The starting binder, a helical minibinder of 74 residues, covers a largely nonpolar surface formed by the target's strands, the helices beside them and its C-terminal loop. The target is a PstS family phosphate ABC transporter substrate-binding protein from Iningainema tapete.

Target sequence: MLAKLNSRLFATAATVAALTIGISVAQPAEKASAQVGAGSSAAGNLYSGFGADYRPIGSGAGINEFRAGNVEFAGTDIPVATEAGEVLVPVAGLTIAAPINPGVGVSGLSQDQVCAIFRREITNYSEVGGPDLPITIVVRTDNSGTKFIVNQTCGATVDQPGDGVIGVPNTGGVISAVSSTPGAIGYTEDANLAGLPSATDARFIGPTYALVREGYESTAVGELLNRIFAEPGRVSELGYSPL

Starting binder: MKKEEKERFKKFLKKQKFWLEAAKKRYSSLDPEDADEYIKFLAEFFIYWFKFNNDELGDDEDVEELLLEYLKEK

Backbone model:
């Protein structure tokens, strides 16, 4: 009785209160302030740090959500070909680290060594001056922007689960698998390391983009992008390279 | 860079008008050495786009040259 009555009262009171106060919960102001996006998990802290309602589901999935009309922009680290009426806007630079299980005790690997690890050409840490410990690589199984950036530097890396290879669908999966798996090493954006050490000092560098529609400049998405461009110090504080 | 590739990149840059105006201001306010480094920095972020969207690898100097043309444009 009370739960059903409360449900009806809440719905009615919310509607009436919004109208009487002049504050509209479901009105254009909330939609404008939400700045709804999805995509690159590497860029997630950038967009949420500037106040966007952003789902960090991966570059490919974000593009699909955008093209389906479910979000107002996609964050993508993949510079995809635009469809009619689309614009691809460079937003910031990503720095991609190689998180490594702390128990490995290896650091300062060269970028070439890490590339060889992700190509499964190096399969034991003893091959790089570390312990006699098999390497487990943690790779993205989705259409990942961070994998794309790594592949631009390293060439084609192993991206299917298998012997010594754990596949994960997002950045959180990389962190969890590296943290919990002895001998694990993965790739993710610096801002998302969550306290894990990186196996390298050097980073893979690559741009991140917003996929938007023509005319975006005068919309809430344009306002978001303008703030990002106007606040390079804040972009840097969030762990990204400002344009 | 081939003529066709240059034209595709120019079309891409024309769609980047929003941030490019801020970049023009930064470029014009920098000492020459810092301005040169800024061009190289910007070029790195567009080289991925160019290499991904062309059948053959472009020349990095060509990207820098085209960016410089746009940054000096009124």
């Amino acid at each position: 009785m009370l739960a059903k009555l409360n449900s009806r009262l809440f719905a009615t009171a919310a509607t009436v209160a919004a109208l009487t106060i002049g504050i509209s919960v479901a009105q254009p102001a909330e939609k404008a302030s939400a700045q709804v996006g999805a995509g690159s998990s590497a860029a997630g802290n950038l967009y949420s740090g500037f106040g966007a309602d952003y789902r960090p589901i991966g570059s490919g999935a974000g593009i699909n959500e955008f093209r389906a009309g479910n979000v107002e922009f996609a964050g993508t680290d993949i510079p995809v070909a635009t469809e009619a009426g689309e614009v691809l806007v460079p937003v910031a630079g990503l720095t991609i680290a190689a998180p490594i299980n702390p128990g490995v005790g290896v650091s300062g690997l060269s970028q070439d060594q890490v590339c060889a690890i992700f190509r499964r050409e190096i399969t034991n840490y003893s091959e790089v001056g570390g312990p006699d410990l098999p390497i487990t690589i943690v790779v993205r199984t989705d259409n990942s922007g961070t994998k794309f950036i790594v592949n631009q530097t390293c060439g084609a890396t192993v991206d299917q689960p298998g012997d010594g290879v754990i596949g994960v669908p997002n950045t959180g999966g990389v962190i969890s698998a590296v943290s919990s798996t002895p001998g694990a090493i993965g790739y993710t954006e610096d801002a998302n390391l969550a306290g894990l050490p990186s196996a390298t000092d050097a980073r893979f560098i690559g741009p991140t983009y917003a996929l938007v529609r023509e005319g975006y400049e005068s919309t809430a998405v344009g306002e978001l992008l303008n703030r990002i461009f106007a606040e390079p110090g804040r972009v840097s504080e969030l762990g990204y390279s400002p344009l | 860079m081939k003529k066709e590739e240059k034209e595709r990149f120019k079309k891409f840059l024309k769609k980047q008008k929003f941030w490019l105006e801020a970049a023009k201001k930064r470029y014009s306010s920098l000492d020459p050495e810092d301005a040169d480094e800024y061009i190289k920095f910007l070029a790195e972020f567009f080289i991925y786009w160019f290499k991904f969207n062309n059948d053959e690898l472009g020349d990095d100097e060509d990207v820098e040259e085209l960016l410089l043309e746009y940054l000096k444009e009124k």

Nothing here is measured in a lab: every structure and outcome is a computed prediction. Each variant is made from, and compared with, the best design so far, called the template. Edits always refer to binder residues.

Problem: What happens when F45L replaces an aromatic ring in helix 3 with a smaller, branched side chain?

Solution: The prediction hardly changes, and the template stays. Leucine keeps the contact with target P207 but gives up target L243. Binder W49 now meets target L88, which may compensate.

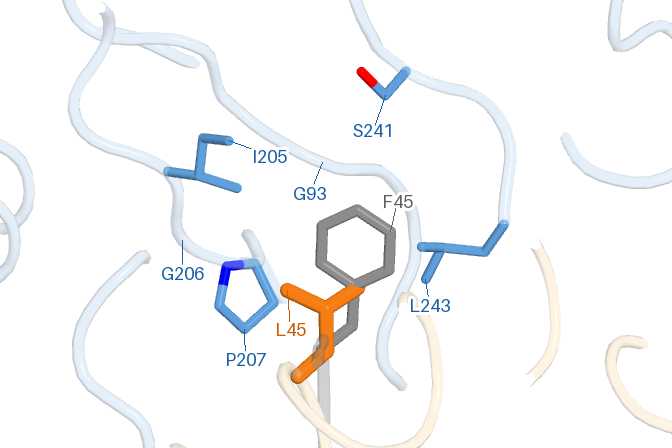
F45L is shown with the old side chain in gray, the new one in orange and target residues, including P207 and L243, in blue. Only one of the repeated predictions is pictured each time, with dashes for its possible hydrogen bonds; the text goes by what most predictions agree on, which may be fewer bonds.

Problem: How does Y38I, also in helix 3, fare?

Solution: It is a predicted loss and is dropped. Y38 only grazes target L243, yet the variant cannot be placed confidently on the target. So light a contact does not explain the result.

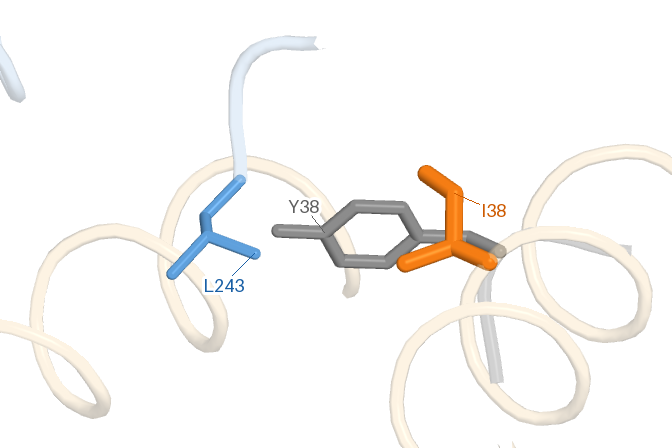
Y38I is overlaid on the template's pose beside target L243.

Problem: What comes of combining K15I, R26M and Y48M, one edit in each of helices 1, 2 and 3?

Solution: A predicted loss follows, so none is kept. In the template, K15 brushes the target, R26 hydrogen-bonds to the backbone of target F229 and L243, and Y48 to that of target I205. Methionine cannot donate these side-chain bonds, but the variant's pose is uncertain and no single edit can be blamed.

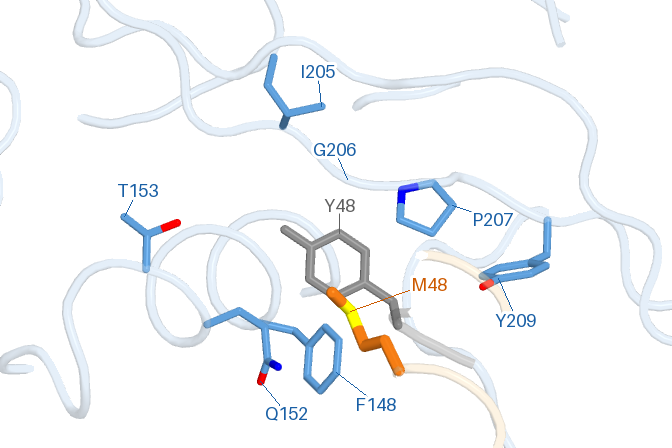
Y48M is shown near target Q152, I205, G206 and P207.

Problem: Does Q16N, which shortens an amide side chain in the loop after helix 1, matter?

Solution: The predicted result is level, and Q16 stays. Asparagine gives up the hydrogen bond to the backbone of target L88 and only skims target V89 and P90. That bond appears dispensable here.

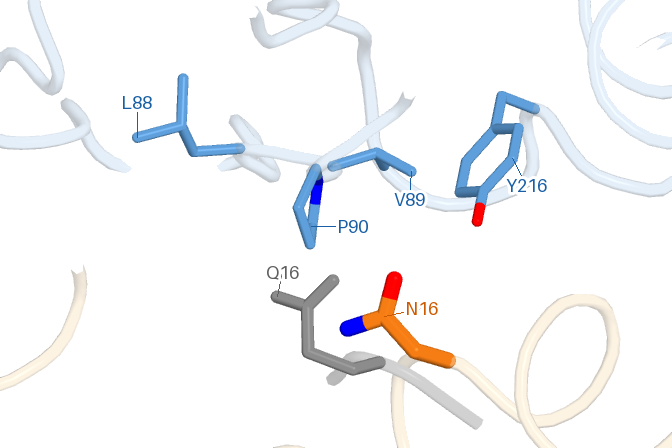
Q16N is shown with target L88, V89, P90 and Y216.

Problem: What if F41N puts a small polar group in helix 3?

Solution: No appreciable change is predicted, leaving the template as it is. F41 rests against target S241, P242 and L243, whereas asparagine finds no lasting partner. The ring seems to contribute little in this pose.

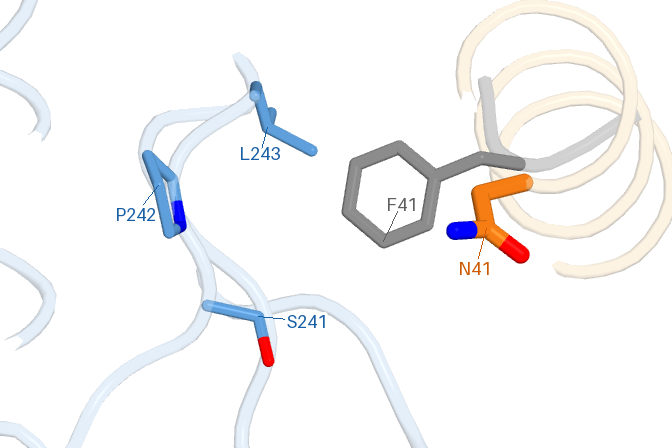
F41N is shown beside target S241, P242 and L243.

Problem: What does F45H do by making a helix 3 ring polar?

Solution: It brings a predicted loss and is discarded. F45 lies against target P207 and L243, while the variant has no reliable pose. Since leucine is tolerated, nonpolar character probably matters more here than having a ring.

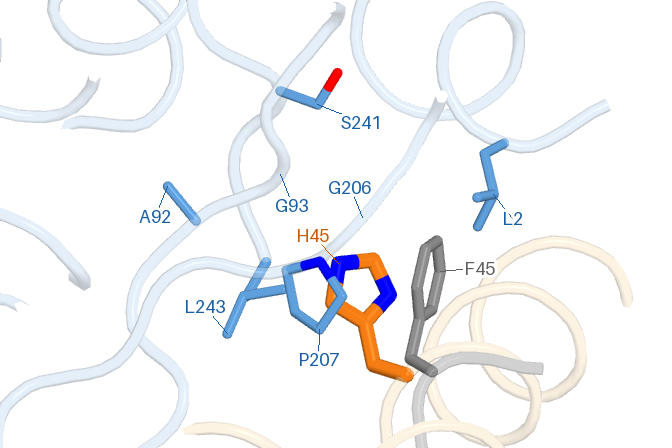
F45H is shown among target residues including A92, P207 and L243.

Problem: How does the design respond to Y38R, a positive charge in helix 3?

Solution: This is a predicted loss, so Y38 remains. Its faint contact with target L243 again offers little explanation, and the variant's placement is unresolved. Neither a branched hydrophobe nor a long cation stands in for tyrosine.

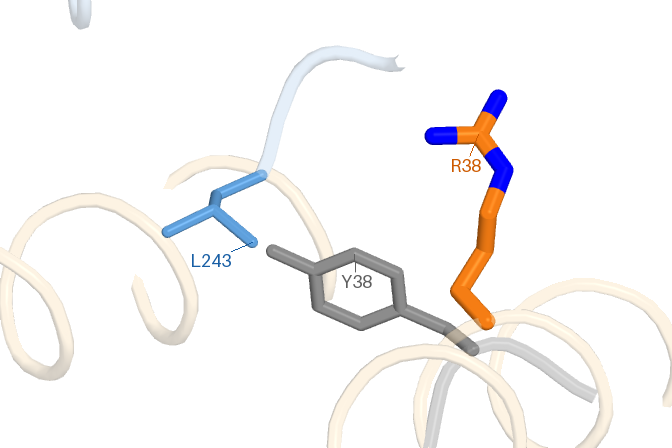
Y38R is overlaid on the template's pose next to target L243.

Problem: What is the effect of R26L in helix 2 together with F45W and W49L in helix 3?

Solution: The set gives a predicted loss and is put aside. Leucine cannot make R26's hydrogen bonds, and tryptophan may crowd the space by target P207 and L243. W49 has only glancing contacts to lose. With no dependable pose, the edits' shares are unknown.

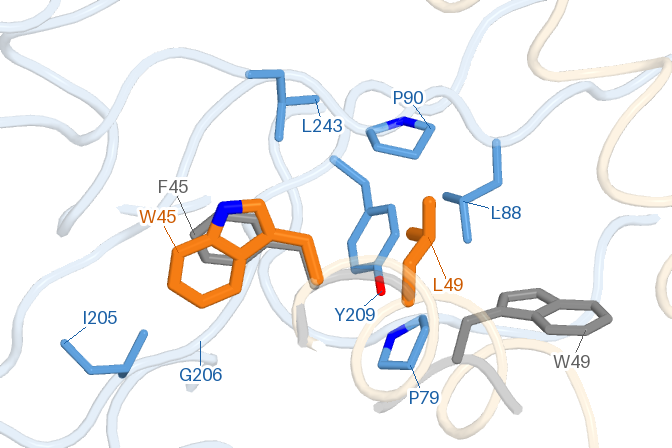
F45W and W49L are overlaid on the template's pose near target L88, P90, Y209 and L243.

Problem: What follows when Y48N shrinks a large side chain in helix 3?

Solution: The prediction is about even, and the edit is not adopted. Contacts with target Q152, I205, G206 and P207 vanish at this position. The binder shifts, however, bringing its F52 onto target Q152 and G206 and its W49 onto target P90, perhaps making up the difference.

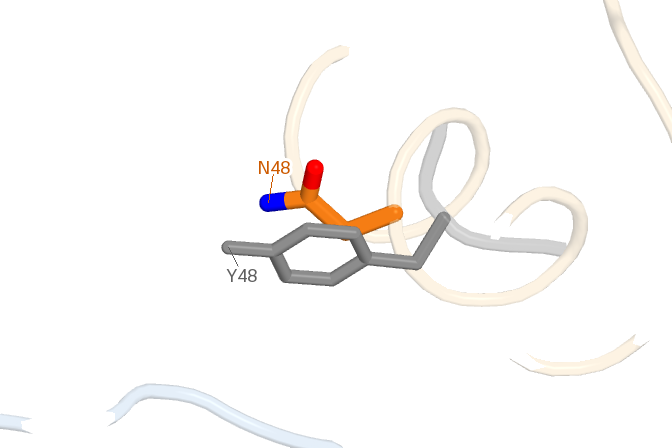
Y48N is shown with the old binder overlaid on the new pose and no target residue near enough to draw.

Problem: How does W19Y, an exchange of aromatics in helix 2, turn out?

Solution: It is a predicted loss, and W19 is retained. Tryptophan touches both target P90 and F229; with tyrosine, no trustworthy pose emerges. The broader indole may be needed to fill this space.

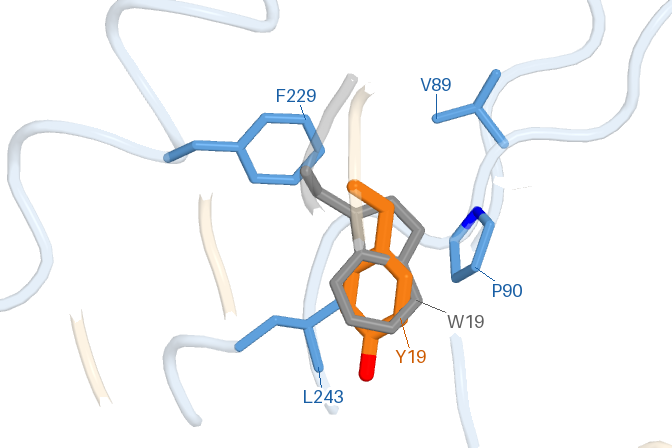
W19Y is shown with target V89, P90, F229 and L243.

Problem: What happens when A22H enlarges a small residue in helix 2?

Solution: The result is a predicted gain, and this variant becomes the template. Alanine has no consistent contact, but histidine hydrogen-bonds to target N226 and lies against target F229 and A230. A ring bearing polar nitrogens plausibly suits this mix of amide and nonpolar neighbours.

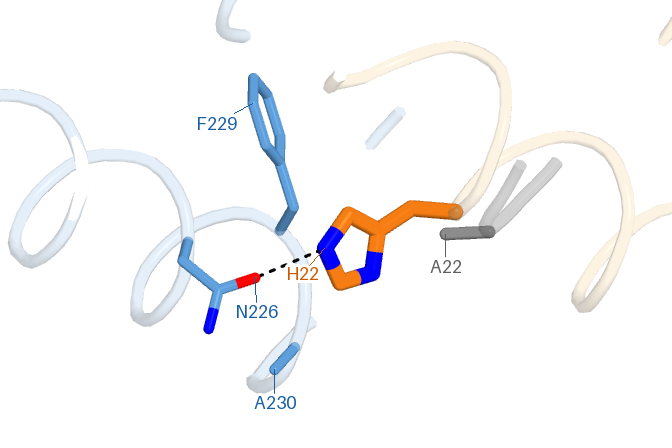
A22H is shown beside target N226, F229 and A230.

Problem: What does F18I, a turn earlier in helix 2, do?

Solution: It yields a large predicted gain and joins A22H in the template. Isoleucine keeps target Y216, E217, N226 and F229 as partners, exchanging L225 for G222. Binder W19 gains a hydrogen bond to the backbone of target L243, and binder F12 reaches target P90, though some other contacts lapse. The compact side chain may let the helix seat better.

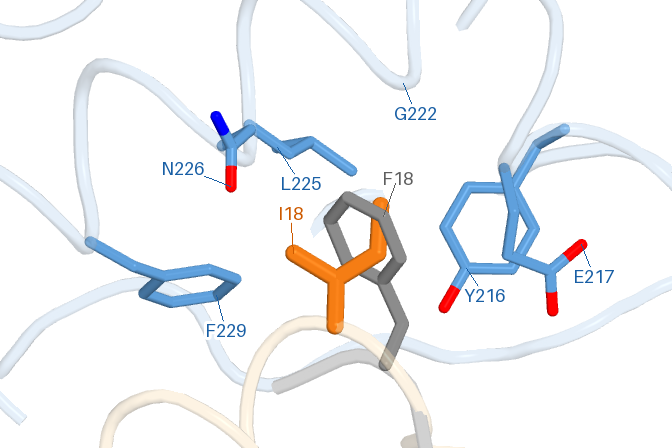
F18I is shown among target Y216, E217, G222, L225, N226 and F229.

Problem: How does H22T, a smaller polar residue in helix 2, compare?

Solution: A large predicted loss results, so H22 stays. Threonine still touches target F229 but loses target A230 and the bond to target N226. Binder W19 and Y38 also lose their bonds to target L243. Like alanine, threonine is probably too short.

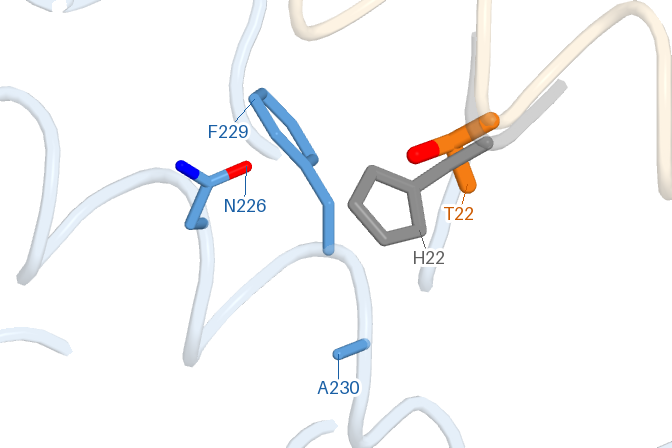
H22T is shown with target N226, F229 and A230.

Problem: What if Y38L makes this helix 3 position aliphatic?

Solution: The variant is a predicted loss and goes no further. In this template Y38 leans on target L243 and hydrogen-bonds to its backbone. Leucine does neither, and binder W19 loses its own bond there, suggesting that tyrosine helps hold the target's C-terminus.

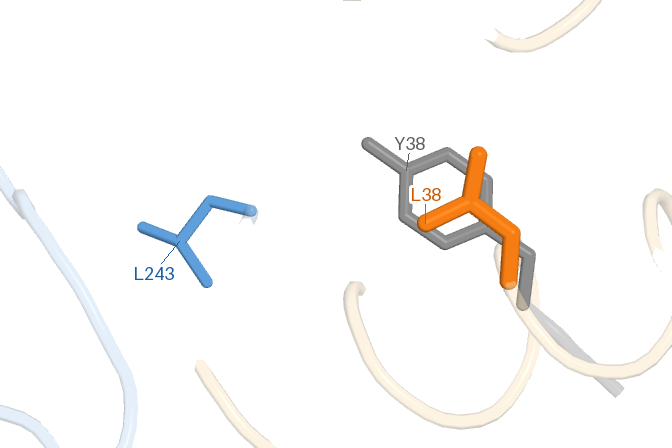
Y38L is shown next to target L243.

Problem: What comes of I18T, which keeps a branched shape in helix 2 but adds a hydroxyl?

Solution: It produces a predicted loss, and I18 is kept. Threonine retains target N226 and F229 but lets go of target Y216, E217 and G222. It seems too small or too polar, where phenylalanine may be too bulky.

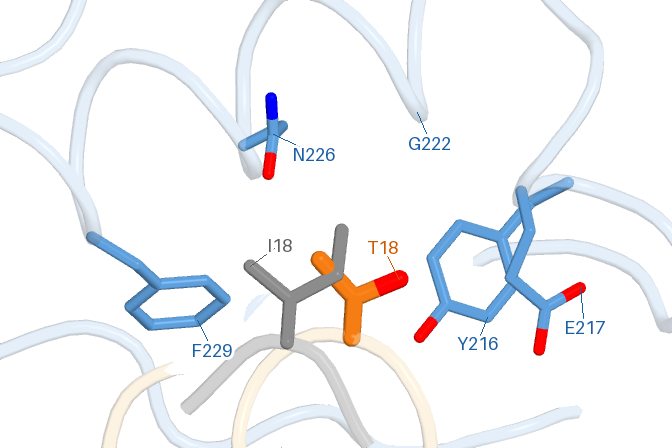
I18T is shown among target Y216, E217, G222, N226 and F229.

Problem: How do F41Y, Y48E and W49A, all in helix 3, fare together?

Solution: They give a predicted gain, and all enter the template. Y41 hydrogen-bonds to the backbone of target P242 and meets A3, L5 and F10 in the target's N-terminal segment. E48 bonds to the backbone of target M1, replacing Y48's contacts around target I205. A49 sits against target P207, where W49 only skimmed target P79 and Y209. Engaging the N-terminal segment may explain the gain, but the credit belongs to the group.

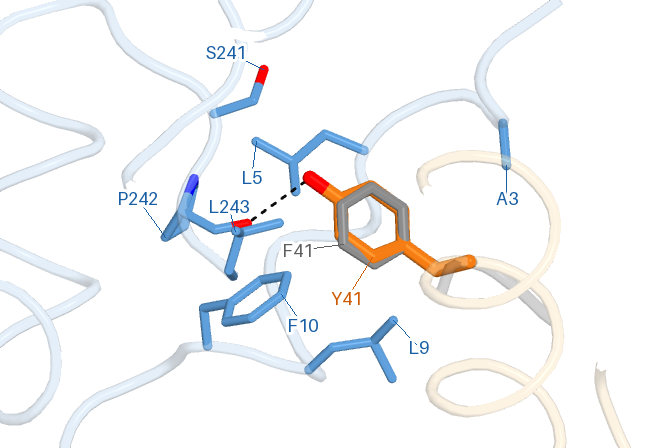
F41Y is shown with the old binder overlaid on the new pose, near target A3, L5, F10 and P242.

Problem: What is the effect of K17L and H22Y in helix 2 with F45Q in helix 3?

Solution: The combination is a large predicted loss and is not kept. L17 still touches target E217, and Y22 keeps histidine's partners. Q45, however, loses target L2, P90, A92 and P207, holding only L243, and the binder moves. Polarity at position 45 is a likely cause, in line with F45H, though this variant does not isolate it.

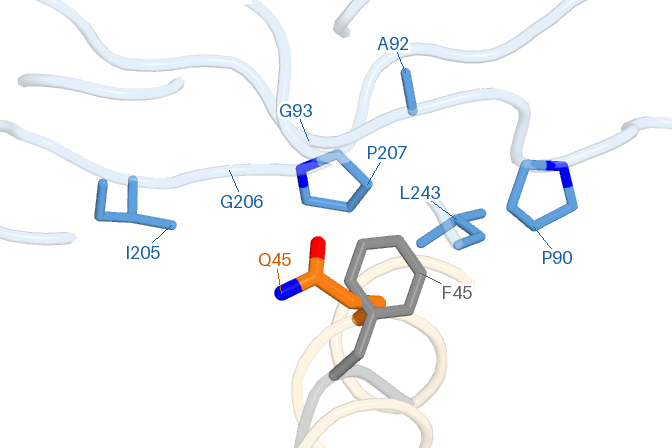
F45Q is shown near target P90, A92, P207 and L243.

Problem: What does Y38R do in helix 3 of the present template?

Solution: It causes a large predicted loss, and the template stands. Arginine preserves the hydrogen bond to the backbone of target L243 but loses tyrosine's packing against target L9 and F10, and the pose changes. The bond alone appears insufficient without the aromatic ring.

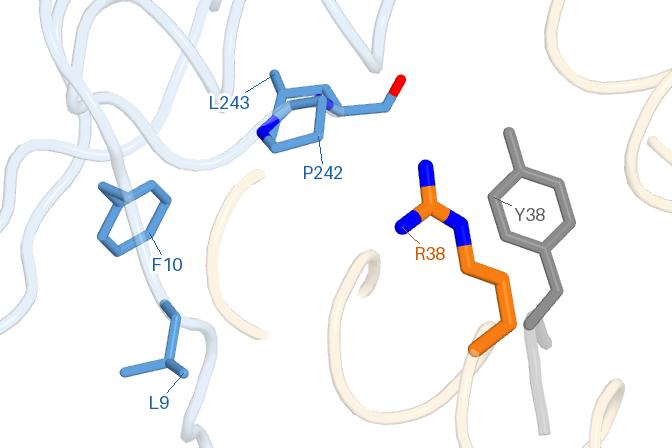
Y38R is shown with target L9, F10, P242 and L243.

The best design overall carries F18I, A22H, F41Y, Y48E and W49A. It is a large predicted gain over the start, with a confidently modelled interface.

Final binder: MKKEEKERFKKFLKKQKIWLEHAKKRYSSLDPEDADEYIKYLAEFFIEAFKFNNDELGDDEDVEELLLEYLKEK

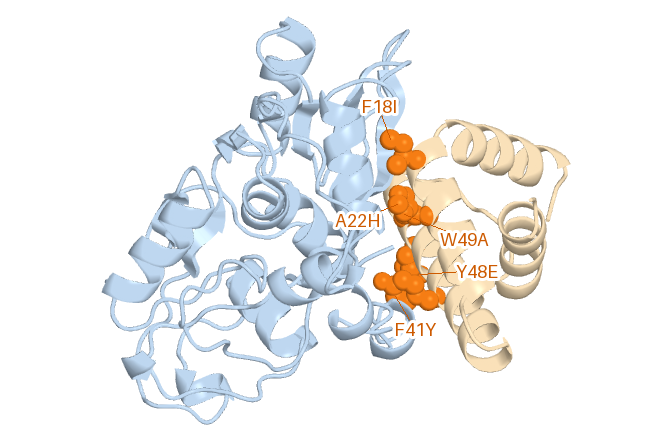
The final complex is shown with the target in pale blue, the binder in pale orange and the side chains that differ from the start as orange spheres.

Along the binder's helix 2, the predictions favor a close fit around target N226 and F229: a medium-sized hydrophobe, isoleucine, at 18, tryptophan at 19, and histidine at 22 to pack and hydrogen-bond at once. Binder R26 bonds to the backbone of target F229 and L243. Both variants that replace it are predicted losses, although each carries other edits.

Along helix 3, they favor tyrosine at 38, which joins a bond to target L243 with packing against target L9 and F10, and a nonpolar residue at 45 facing target P207. Y41, E48 and A49 are favored as a set, in a model where the target's N-terminal segment lies along this helix. Positions 16, 41 and 48 each tolerate asparagine in the starting design, so a visible contact need not be an essential one.

The predictions argue against threonine at 18, tyrosine at 19, short side chains at 22, aliphatic residues or arginine at 38, and polar residues at 45.